Designing a minibinder against TonB from Weeksellaceae

One isoleucine on our target offers a binder two kinds of contact: a greasy side chain to lean on and a backbone available for hydrogen bonding. It sits in a mostly helical patch on the C-terminal region of a TonB protein from Weeksellaceae, and we approach it with a minibinder of 76 residues. Every structure and every change in binding described here is a computer prediction, with no experimental observation behind it.

Here is the target: MKKFAFLLLLSICNLCFSQETYNVKTVDQFAIYPTCKDSIDKFAECFDQKLNEDLQTKLSKIKLDKILKTQGEYFAKLNFVVDEEGNFTNIRISGNDVLGRISKEVLLKINNEQIDNETKISPALLNGNPVKINYAVPVKYVIK

And here is the starting binder: SDIEIFYQIYKKKGKDVLDIFVRYKKDDEDIAKAITDIIILYAKINGYKVDLDSFSIDDDDDDDSVYFYRITIYLN

Here is the predicted structure of the unmutated complex.
């Protein structure tokens, strides 16, 4: 009786261990940026590349040297969630506060344009279901 | 309303300068202007030189457009 209960307890522990090893941070399919639909092999790499390109393109049109005022290198980081509908949510800023806040507005504008043009991000999938995924985007700007 | 206020401090010719940003959307312009005017008045009463300008991050003027007042206060 006690030996059998002990063996059953060990089996349950091993199963919990297995599940914990394989799950939480892995999705079956990464989010698909609208211009990445044909990049079947590399959705995550394409997402990072295309989002960064869109962000830098919009930032280059802003006169950041008139806003930041001093020469030097500026760094910010945007941490956000791509939700089950392919939207950017919960955008948090670290690094330079002004650069971060301007970059957040640009990120929101990218999302709004995707909504308006019906060219939205396809959400990440786990077991065929849309799931939230965390992303981070570094932003660097140099004022000469 | 979705008004946000943030700031930066930097040196210009060895003197401290404070920028205060008032971020607003079009529907909140009157409130944003009132806040901006109060900040300017307070800084001037305390003897500071103050400049005001504004900017936006997009070319379009739609409901999603975001605007900034920038209040520049010369601290010494």
């Amino acid at each position: 009786m006690k030996k059998f209960a002990f063996l059953l307890l060990l089996s349950i522990c091993n199963l919990c261990f297995s599940q914990e090893t394989y799950n939480v941070k892995t999705v079956d399919q990464f989010a698909i940026y609208p211009t990445c639909k044909d990049s079947i092999d590399k959705f995550a790499e394409c997402f990072d590349q295309k989002l960064n390109e869109d962000l830098q393109t919009k930032l280059s049109k802003i006169k950041l040297d008139k806003i930041l005022k001093t020469q030097g290198e500026y760094f910010a980081k945007l941490n956000f969630v791509v939700d089950e509908e392919g939207n950017f949510t919960n955008i948090r800023i670290s690094g330079n506060d002004v650069l971060g806040r301007i970059s957040k507005e640009v990120l929101l504008k990218i999302n709004n344009e995707q909504i308006d043009n019906e060219t939205k991000i396809s959400p990440a999938l786990l077991n065929g279901n849309p799931v939230k995924i965390n992303y981070a985007v570094p932003v660097k700007y140099v004022i000469k | 309303s979705d008004i946000e206020i943030f700031y930066q401090i930097y040196k210009k010719k060895g003197k401290d300068v404070l920028d205060i940003f008032v971020r607003y959307k079009k529907d909140d312009e009157d409130i944003a202007k009132a806040i901006t005017d109060i900040i300017i008045l307070y800084a001037k009463i305390n003897g500071y030189k103050v400049d005001l300008d504004s900017f936006s991050i997009d070319d379009d003027d739609d409901d999603d457009s975001v605007y900034f007042y920038r209040i520049t206060i010369y601290l010494n």

That isoleucine is the target's Ile67. With the target's Ile62, Val98 and Ile102, it forms a hydrophobic surface, bordered by the charged Lys66, Lys69, Arg101, Glu105, Lys109 and Asp116. The binder lays four strands against this patch, with Phe6, Phe21, Phe55, Ile57 and Phe68 on the hydrophobic part. Its Glu4 pairs with the target's Arg101, and its Arg23 with the target's Glu105. Each design edits the baseline, meaning the best binder so far, and is judged against it.

Design 1. We begin with glutamate in place of Ser56, and predicted affinity is lower. This position is in the binder's third strand, between Phe55 and Ile57, but neither the serine nor the glutamate keeps up any contact with the target. The contacts do not explain the loss, and we stay with the starting binder.

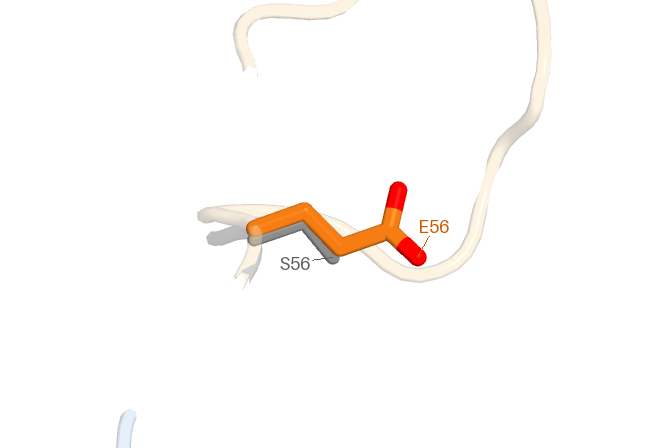
Glutamate in place of the binder's Ser56, with the old side chain gray and the new one orange; target residues, blue in these close-ups, are too distant to appear here. Each close-up shows one of several predicted models, with close polar atoms joined by dashes; a bond that most other predictions lack is treated as absent in the text.

Design 2. Two edits come together, lysine in place of Asp58 and glutamine in place of Arg70, and the pair is computed to be favorable. In a binder loop, Asp58 forms a salt bridge with the target's Lys109; the new lysine holds that same residue through a backbone hydrogen bond. In the fourth strand, Arg70 bonds to the backbone of the target's Lys66, but brings its positive charge close to the target's Lys69. Glutamine has no charge, and it bonds to the backbone of the target's Ile67.

The surroundings adjust too. The target's Lys69 gains a hydrogen bond from the binder's Tyr10 and a salt bridge from its Asp19. Against that, the binder's Ile57 and Phe68 lose touch with the target's Ile102, and its Asp59 comes near the like-charged Asp116 of the target. Removing a positive neighbor may free Lys69 for better partners, but we cannot divide the credit between the edits. Both go into the new baseline.

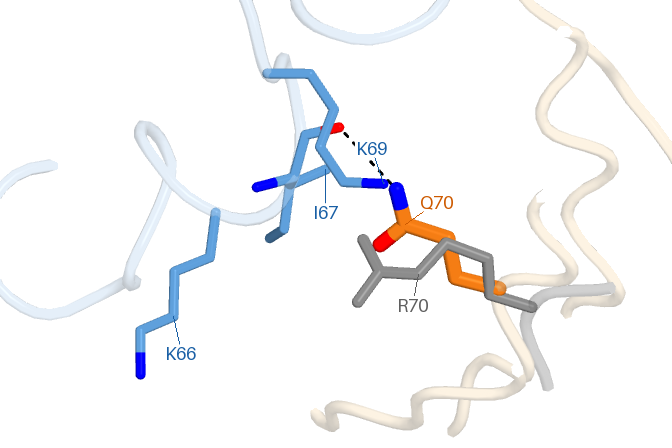
Glutamine in place of the binder's Arg70, shown with the target's Lys66, Ile67 and Lys69.

Design 3. With asparagine in place of Gln8, predicted affinity is much lower. Gln8, in the binder's first strand, rests against the target's Val98 and hydrogen-bonds to the backbone of the target's Ile67. Asparagine carries the same amide on a chain one carbon shorter. It still meets Val98, but the backbone bond is gone, as is the bond from the binder's Tyr10 to the target's Lys69. The likely lesson is that the amide needs the full reach of glutamine. Gln8 stays.

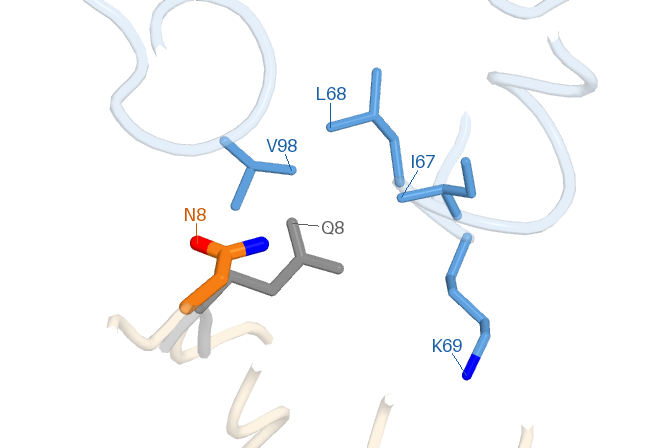
Asparagine in place of the binder's Gln8, beside the target's Ile67, Leu68, Lys69 and Val98.

Design 4. Phenylalanine in place of Gln70 is computed to be strongly unfavorable. The ring does find the target, lying against its Lys66, Ile67 and Lys69, but it cannot replace the glutamine's hydrogen bond to the Ile67 backbone. A backbone group that is covered without being given a partner tends to be costly, and that may be what happens here. We keep the glutamine.

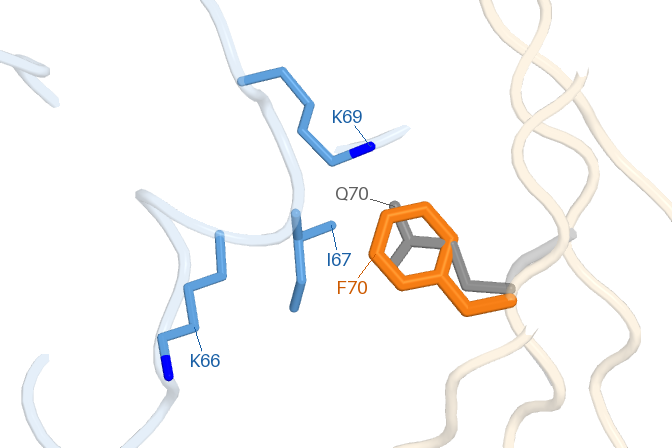
Phenylalanine in place of the binder's Gln70, with the target's Lys66, Ile67 and Lys69 and the old binder laid onto the new pose.

Design 5. Next comes tyrosine in place of Asp19, and predicted affinity is far lower. In the baseline, this aspartate in the binder's second strand forms a salt bridge with the target's Lys69. The variant has no reliable placement on the target, so we have no new contacts to read. Losing the negative charge could be responsible, and so could the bulk of the ring. Asp19 remains.

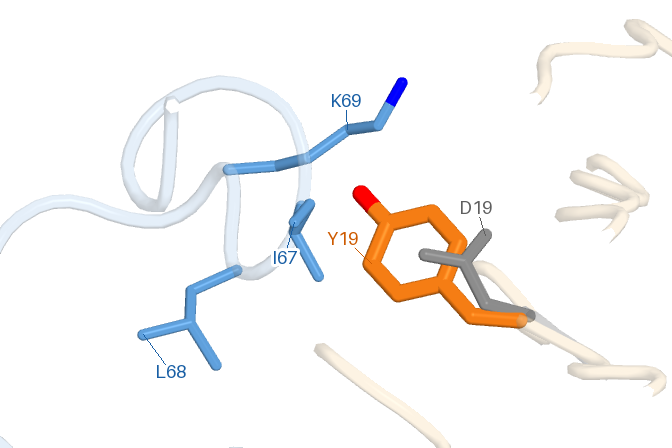
Tyrosine in place of the binder's Asp19, near the target's Ile67, Leu68 and Lys69.

Design 6. Now we take glycine in place of Arg23 together with arginine in place of Val66, and predicted affinity is about the same. Arg23, on the binder's second strand, lies against the target's Glu105 and forms a salt bridge with it; glycine gives up both. On the fourth strand, the binder's Val66 already touches Glu105, and an arginine there keeps that contact and takes over the salt bridge. The binder's Ile57 also regains the target's Ile102. This looks like an even trade, as though Glu105 can take its positive partner from either strand. The baseline does not change.

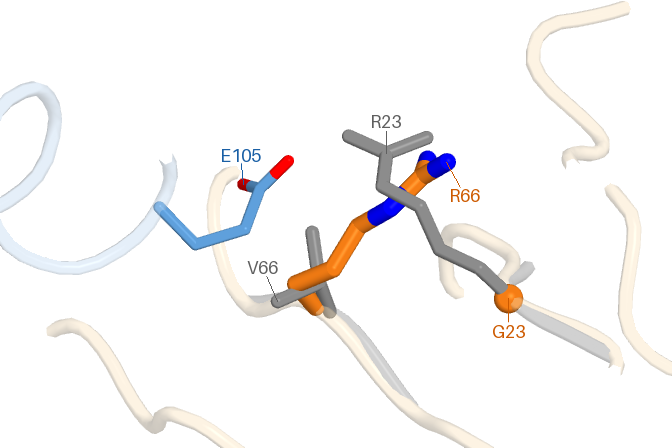
Arginine in place of the binder's Val66 and glycine in place of its Arg23, around the target's Glu105.

Design 7. Leucine in place of Phe6, combined with leucine in place of Asp64, is computed to be very unfavorable. Phe6, in the binder's first strand, lies across the target's Val98 and Arg101, while Asp64, in a binder loop, only grazes the target's Asn112. The prediction cannot settle on a convincing complex for the variant. A flat ring suits both a valine and the long side chain of an arginine, so its loss is the natural suspect, but this pair does not isolate it. We carry neither edit forward.

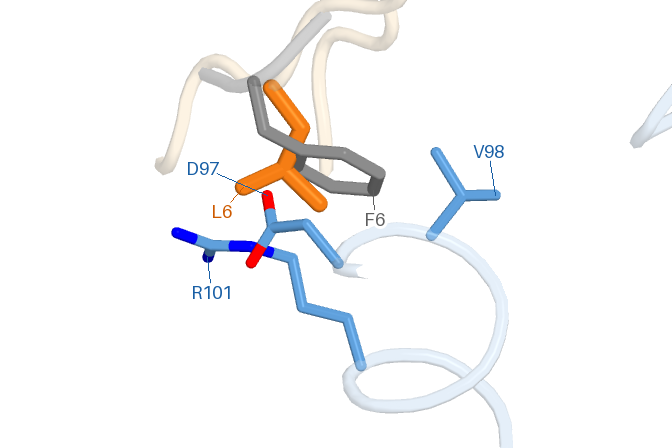
Leucine in place of the binder's Phe6, with the variant laid onto the earlier pose beside the target's Asp97, Val98 and Arg101.

Design 8. Glutamate in place of Tyr7 leaves predicted affinity essentially unchanged. Although it lies between Phe6 and Gln8 in the binder's first strand, this residue only brushes the target's Val98, before and after the edit. Neighboring side chains in a strand point to opposite faces, which probably explains the indifference. The baseline keeps its tyrosine.

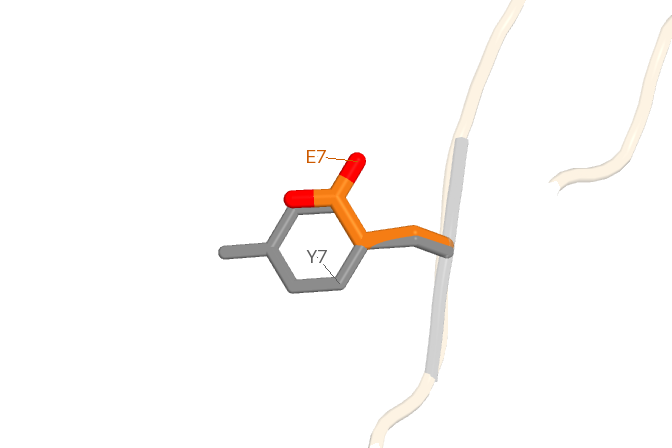
Glutamate in place of the binder's Tyr7, with no target residue near enough to draw.

Design 9. With glutamine in place of Asp64, the computed effect is neutral. Like the aspartate, the glutamine makes only a glancing contact from the binder's loop to the target's Asn112. Taking away the negative charge creates no new interaction and apparently buys nothing, so the baseline stands.

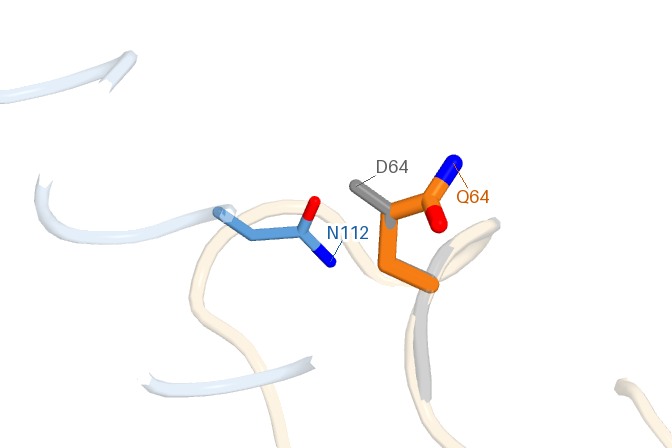
Glutamine in place of the binder's Asp64, next to the target's Asn112.

Design 10. At the same position we try lysine in place of Asp64, and predicted affinity is higher. Where the aspartate hardly meets the target's Asn112, the lysine lies along it and ends in a salt bridge with the target's Asp116. Since neutral glutamine makes no difference, the gain probably comes from supplying a positive charge on a chain long enough to reach its partner. Lys64 joins the baseline.

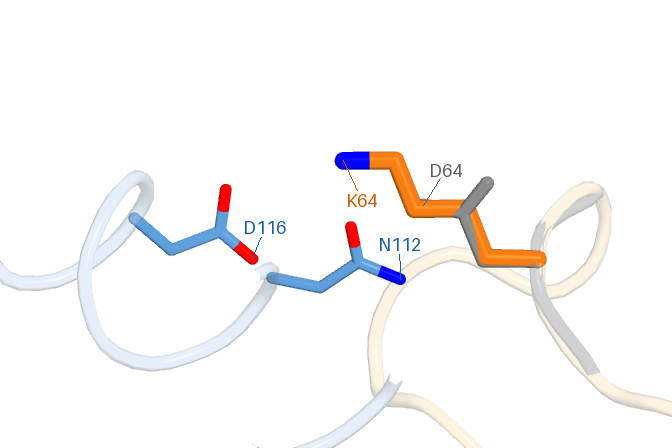
Lysine in place of the binder's Asp64, with the target's Asn112 and Asp116.

Design 11. Lysine in place of Gln8 is computed to be highly unfavorable. The lysine keeps the contact with the target's Val98, but its hydrogen bond goes to the backbone of the target's Leu68 instead of Ile67. As with asparagine, the binder's Tyr10 loses its bond to the target's Lys69. So length alone does not seem to be enough, nor does just any backbone bond. Both replacements point to the particular link between Gln8 and Ile67, which may help set this stretch of the target against the binder. We keep Gln8.

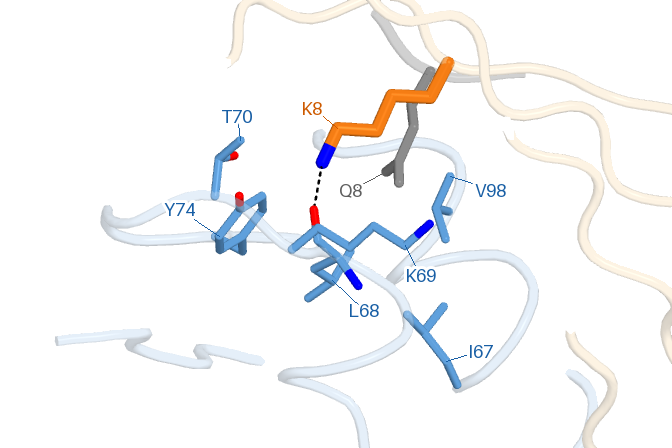
Lysine in place of the binder's Gln8, among the target's Ile67, Leu68, Lys69, Thr70, Tyr74 and Val98.

Design 12. For alanine in place of Tyr7, predicted affinity hardly moves. The faint contact with the target's Val98 survives without the ring. Tyrosine, glutamate and alanine all fare alike, which suggests that this binder side chain contributes little to the interface. The baseline is unchanged.

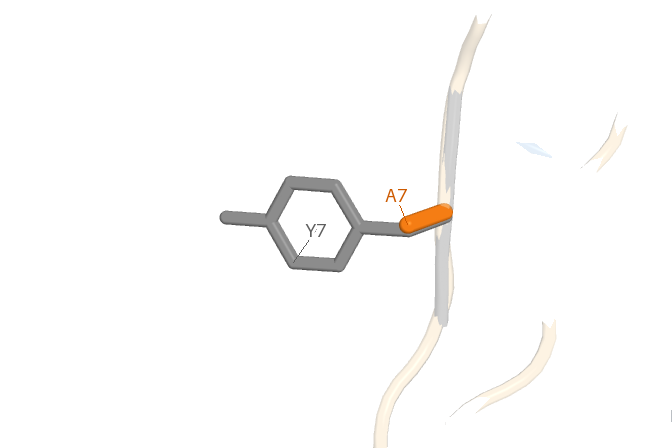
Alanine in place of the binder's Tyr7, with no target residue in drawing range.

Design 13. We pair alanine in place of Phe6 with leucine in place of Ile57, and predicted affinity is much lower. Alanine removes the ring that covers the target's Val98 and Arg101. Leucine shifts the branch point of a third-strand side chain that rests on the target's Ile62 and Glu105. No trustworthy binding arrangement emerges. Both designs that remove the binder's Phe6 end this way, which strengthens the suspicion that it matters, though each carries a second edit. Both baseline residues stay.

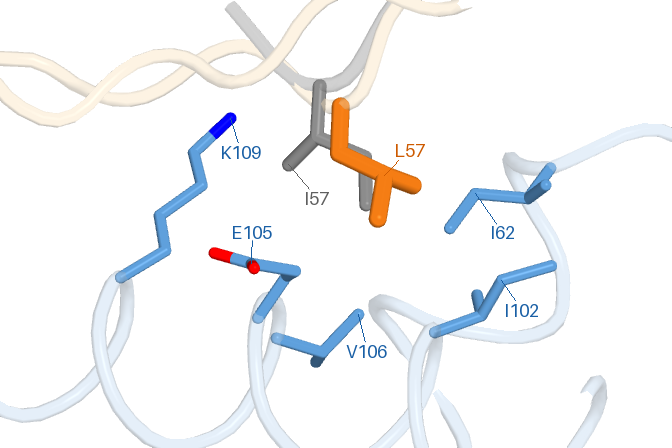
Leucine in place of the binder's Ile57, with the variant laid onto the earlier pose near the target's Ile62, Ile102, Glu105, Val106 and Lys109.

Design 14. Methionine in place of Phe55 is computed to be unfavorable. From the binder's third strand, the phenylalanine spans the target's Ile67 and Ile102. Methionine is also hydrophobic, but it is slimmer and more flexible, and it touches only Ile67. The breadth of the ring seems to be what covers both isoleucines, and we retain it.

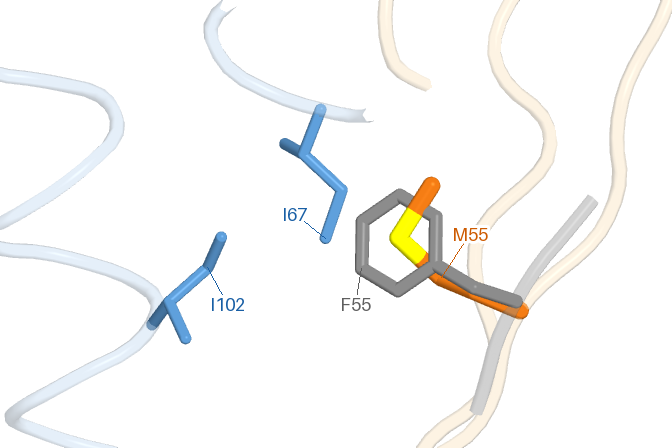
Methionine in place of the binder's Phe55, with the target's Ile67 and Ile102.

Design 15. With phenylalanine in place of Tyr10 and aspartate in place of Lys64, predicted affinity is lower. In the binder's first strand, the ring still rests on the target's Lys69 and Thr70, but without the hydroxyl it has no hydrogen bond to Lys69. In the loop, aspartate gives up the salt bridge to the target's Asp116 and most of the contact with its Asn112. That reverses the gain of design 10 and could account for the loss alone, so the value of the hydroxyl remains open. Neither edit is kept.

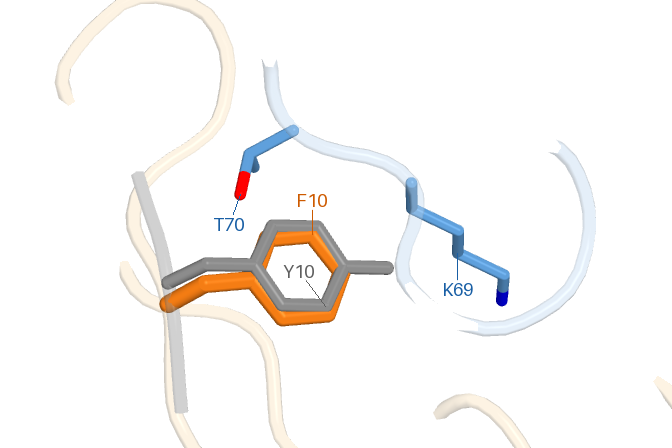
Phenylalanine in place of the binder's Tyr10, against the target's Lys69 and Thr70.

Design 16. Threonine in place of Tyr10 comes out as unfavorable in the computation. Threonine has a hydroxyl too, but on a short side chain that merely skims the target's Leu68 and Thr70. Both the ring contact and the hydrogen bond to the target's Lys69 disappear. The binder's Asp19 now lies against that lysine, apparently without making up the difference. Tyr10 stays.

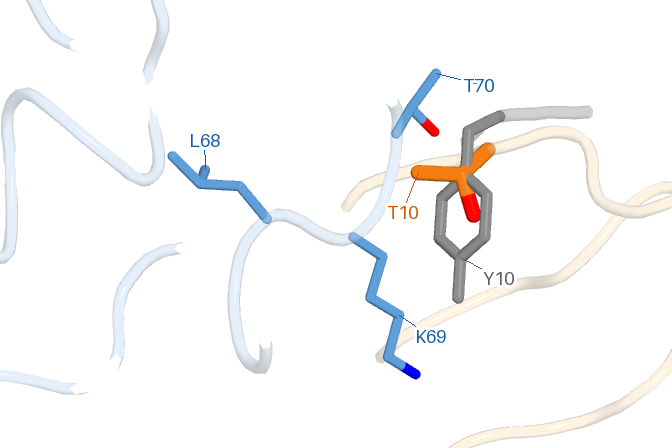
Threonine in place of the binder's Tyr10, near the target's Leu68, Lys69 and Thr70.

Design 17. Predicted affinity is lower with valine in place of Phe55. Valine suits a strand well, yet like methionine it holds the target's Ile67 and loses its Ile102. Two differently shaped hydrophobic residues miss the same contact, which supports the idea that this position needs size as well as greasiness. The phenylalanine remains.

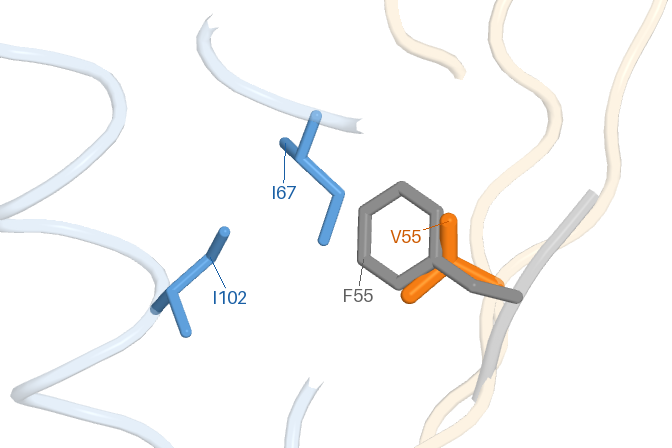
Valine in place of the binder's Phe55, with the target's Ile67 and Ile102.

Design 18. Aspartate in place of Phe55, along with lysine in place of Gln70, is computed to be strongly unfavorable. The first edit puts a charge where a ring covers the target's Ile67 and Ile102. The second replaces the amide bonded to the Ile67 backbone and returns a positive charge to the neighborhood of the target's Lys69. The complex is too uncertain to read contacts from. Either edit could plausibly do the damage, and we keep neither.

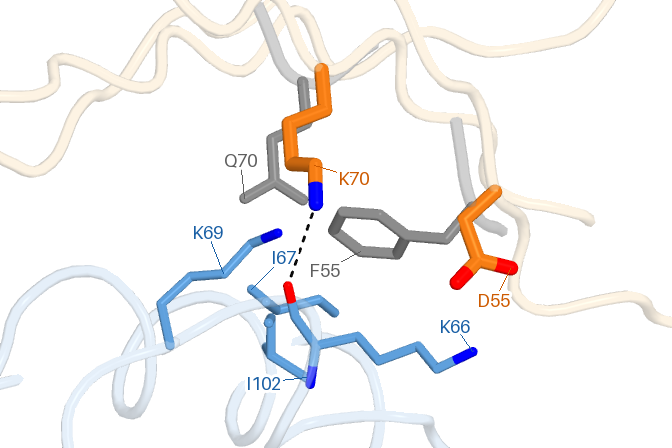
Lysine in place of the binder's Gln70 and aspartate in place of its Phe55, with the target's Lys66, Ile67, Lys69 and Ile102.

The best binder overall is therefore design 10, with lysine in place of Asp58, lysine in place of Asp64 and glutamine in place of Arg70. Its predicted affinity is far higher than that of the starting binder, and its interface is modelled with confidence.

Here is its sequence: SDIEIFYQIYKKKGKDVLDIFVRYKKDDEDIAKAITDIIILYAKINGYKVDLDSFSIKDDDDDKSVYFYQITIYLN

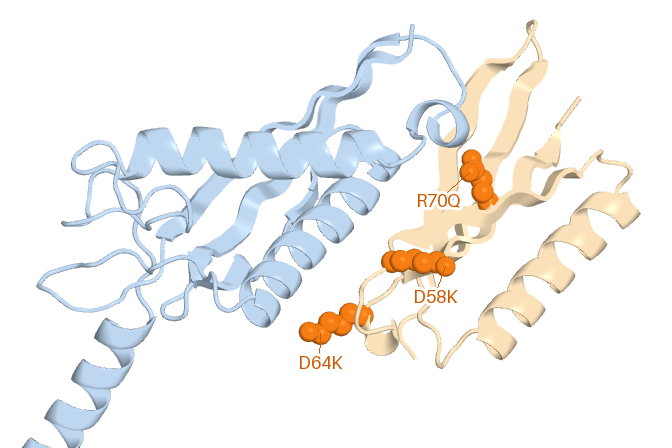
The whole final complex, with the target pale blue, the binder pale orange and the side chains that differ from the start as orange spheres.

So what does this target want? The predictions favor meeting its Ile67 in both of the ways it offers. Glutamines at binder positions 8 and 70 bond to its backbone, while Phe21 and Phe55 cover its side chain. Position 55 does best with a ring broad enough to reach the target's Ile102 as well. The binder's Phe6, over the target's Val98 and Arg101, is probably worth keeping, although it is never edited alone.

Around that center, the predictions favor complementary polar partners. The target's Lys69 is served by the binder's Tyr10 and Asp19, with a further hydrogen bond from Thr72 in the final complex. The target's Arg101 pairs with the binder's Glu4, its Glu105 accepts an arginine from binder position 23 or 66, and its Asp116 rewards a lysine at binder position 64. Binder position 7 tolerates very different side chains.

The edits to avoid, by these predictions, are a shorter or positively charged replacement for the binder's Gln8, an aromatic ring at 19 or 70, a smaller side chain at 10 or 55, and glutamate at 56. Above all, they favor keeping the hydrogen bonds to the target's Ile67 backbone, since neither extra packing nor a bond to the neighboring residue makes up for losing one.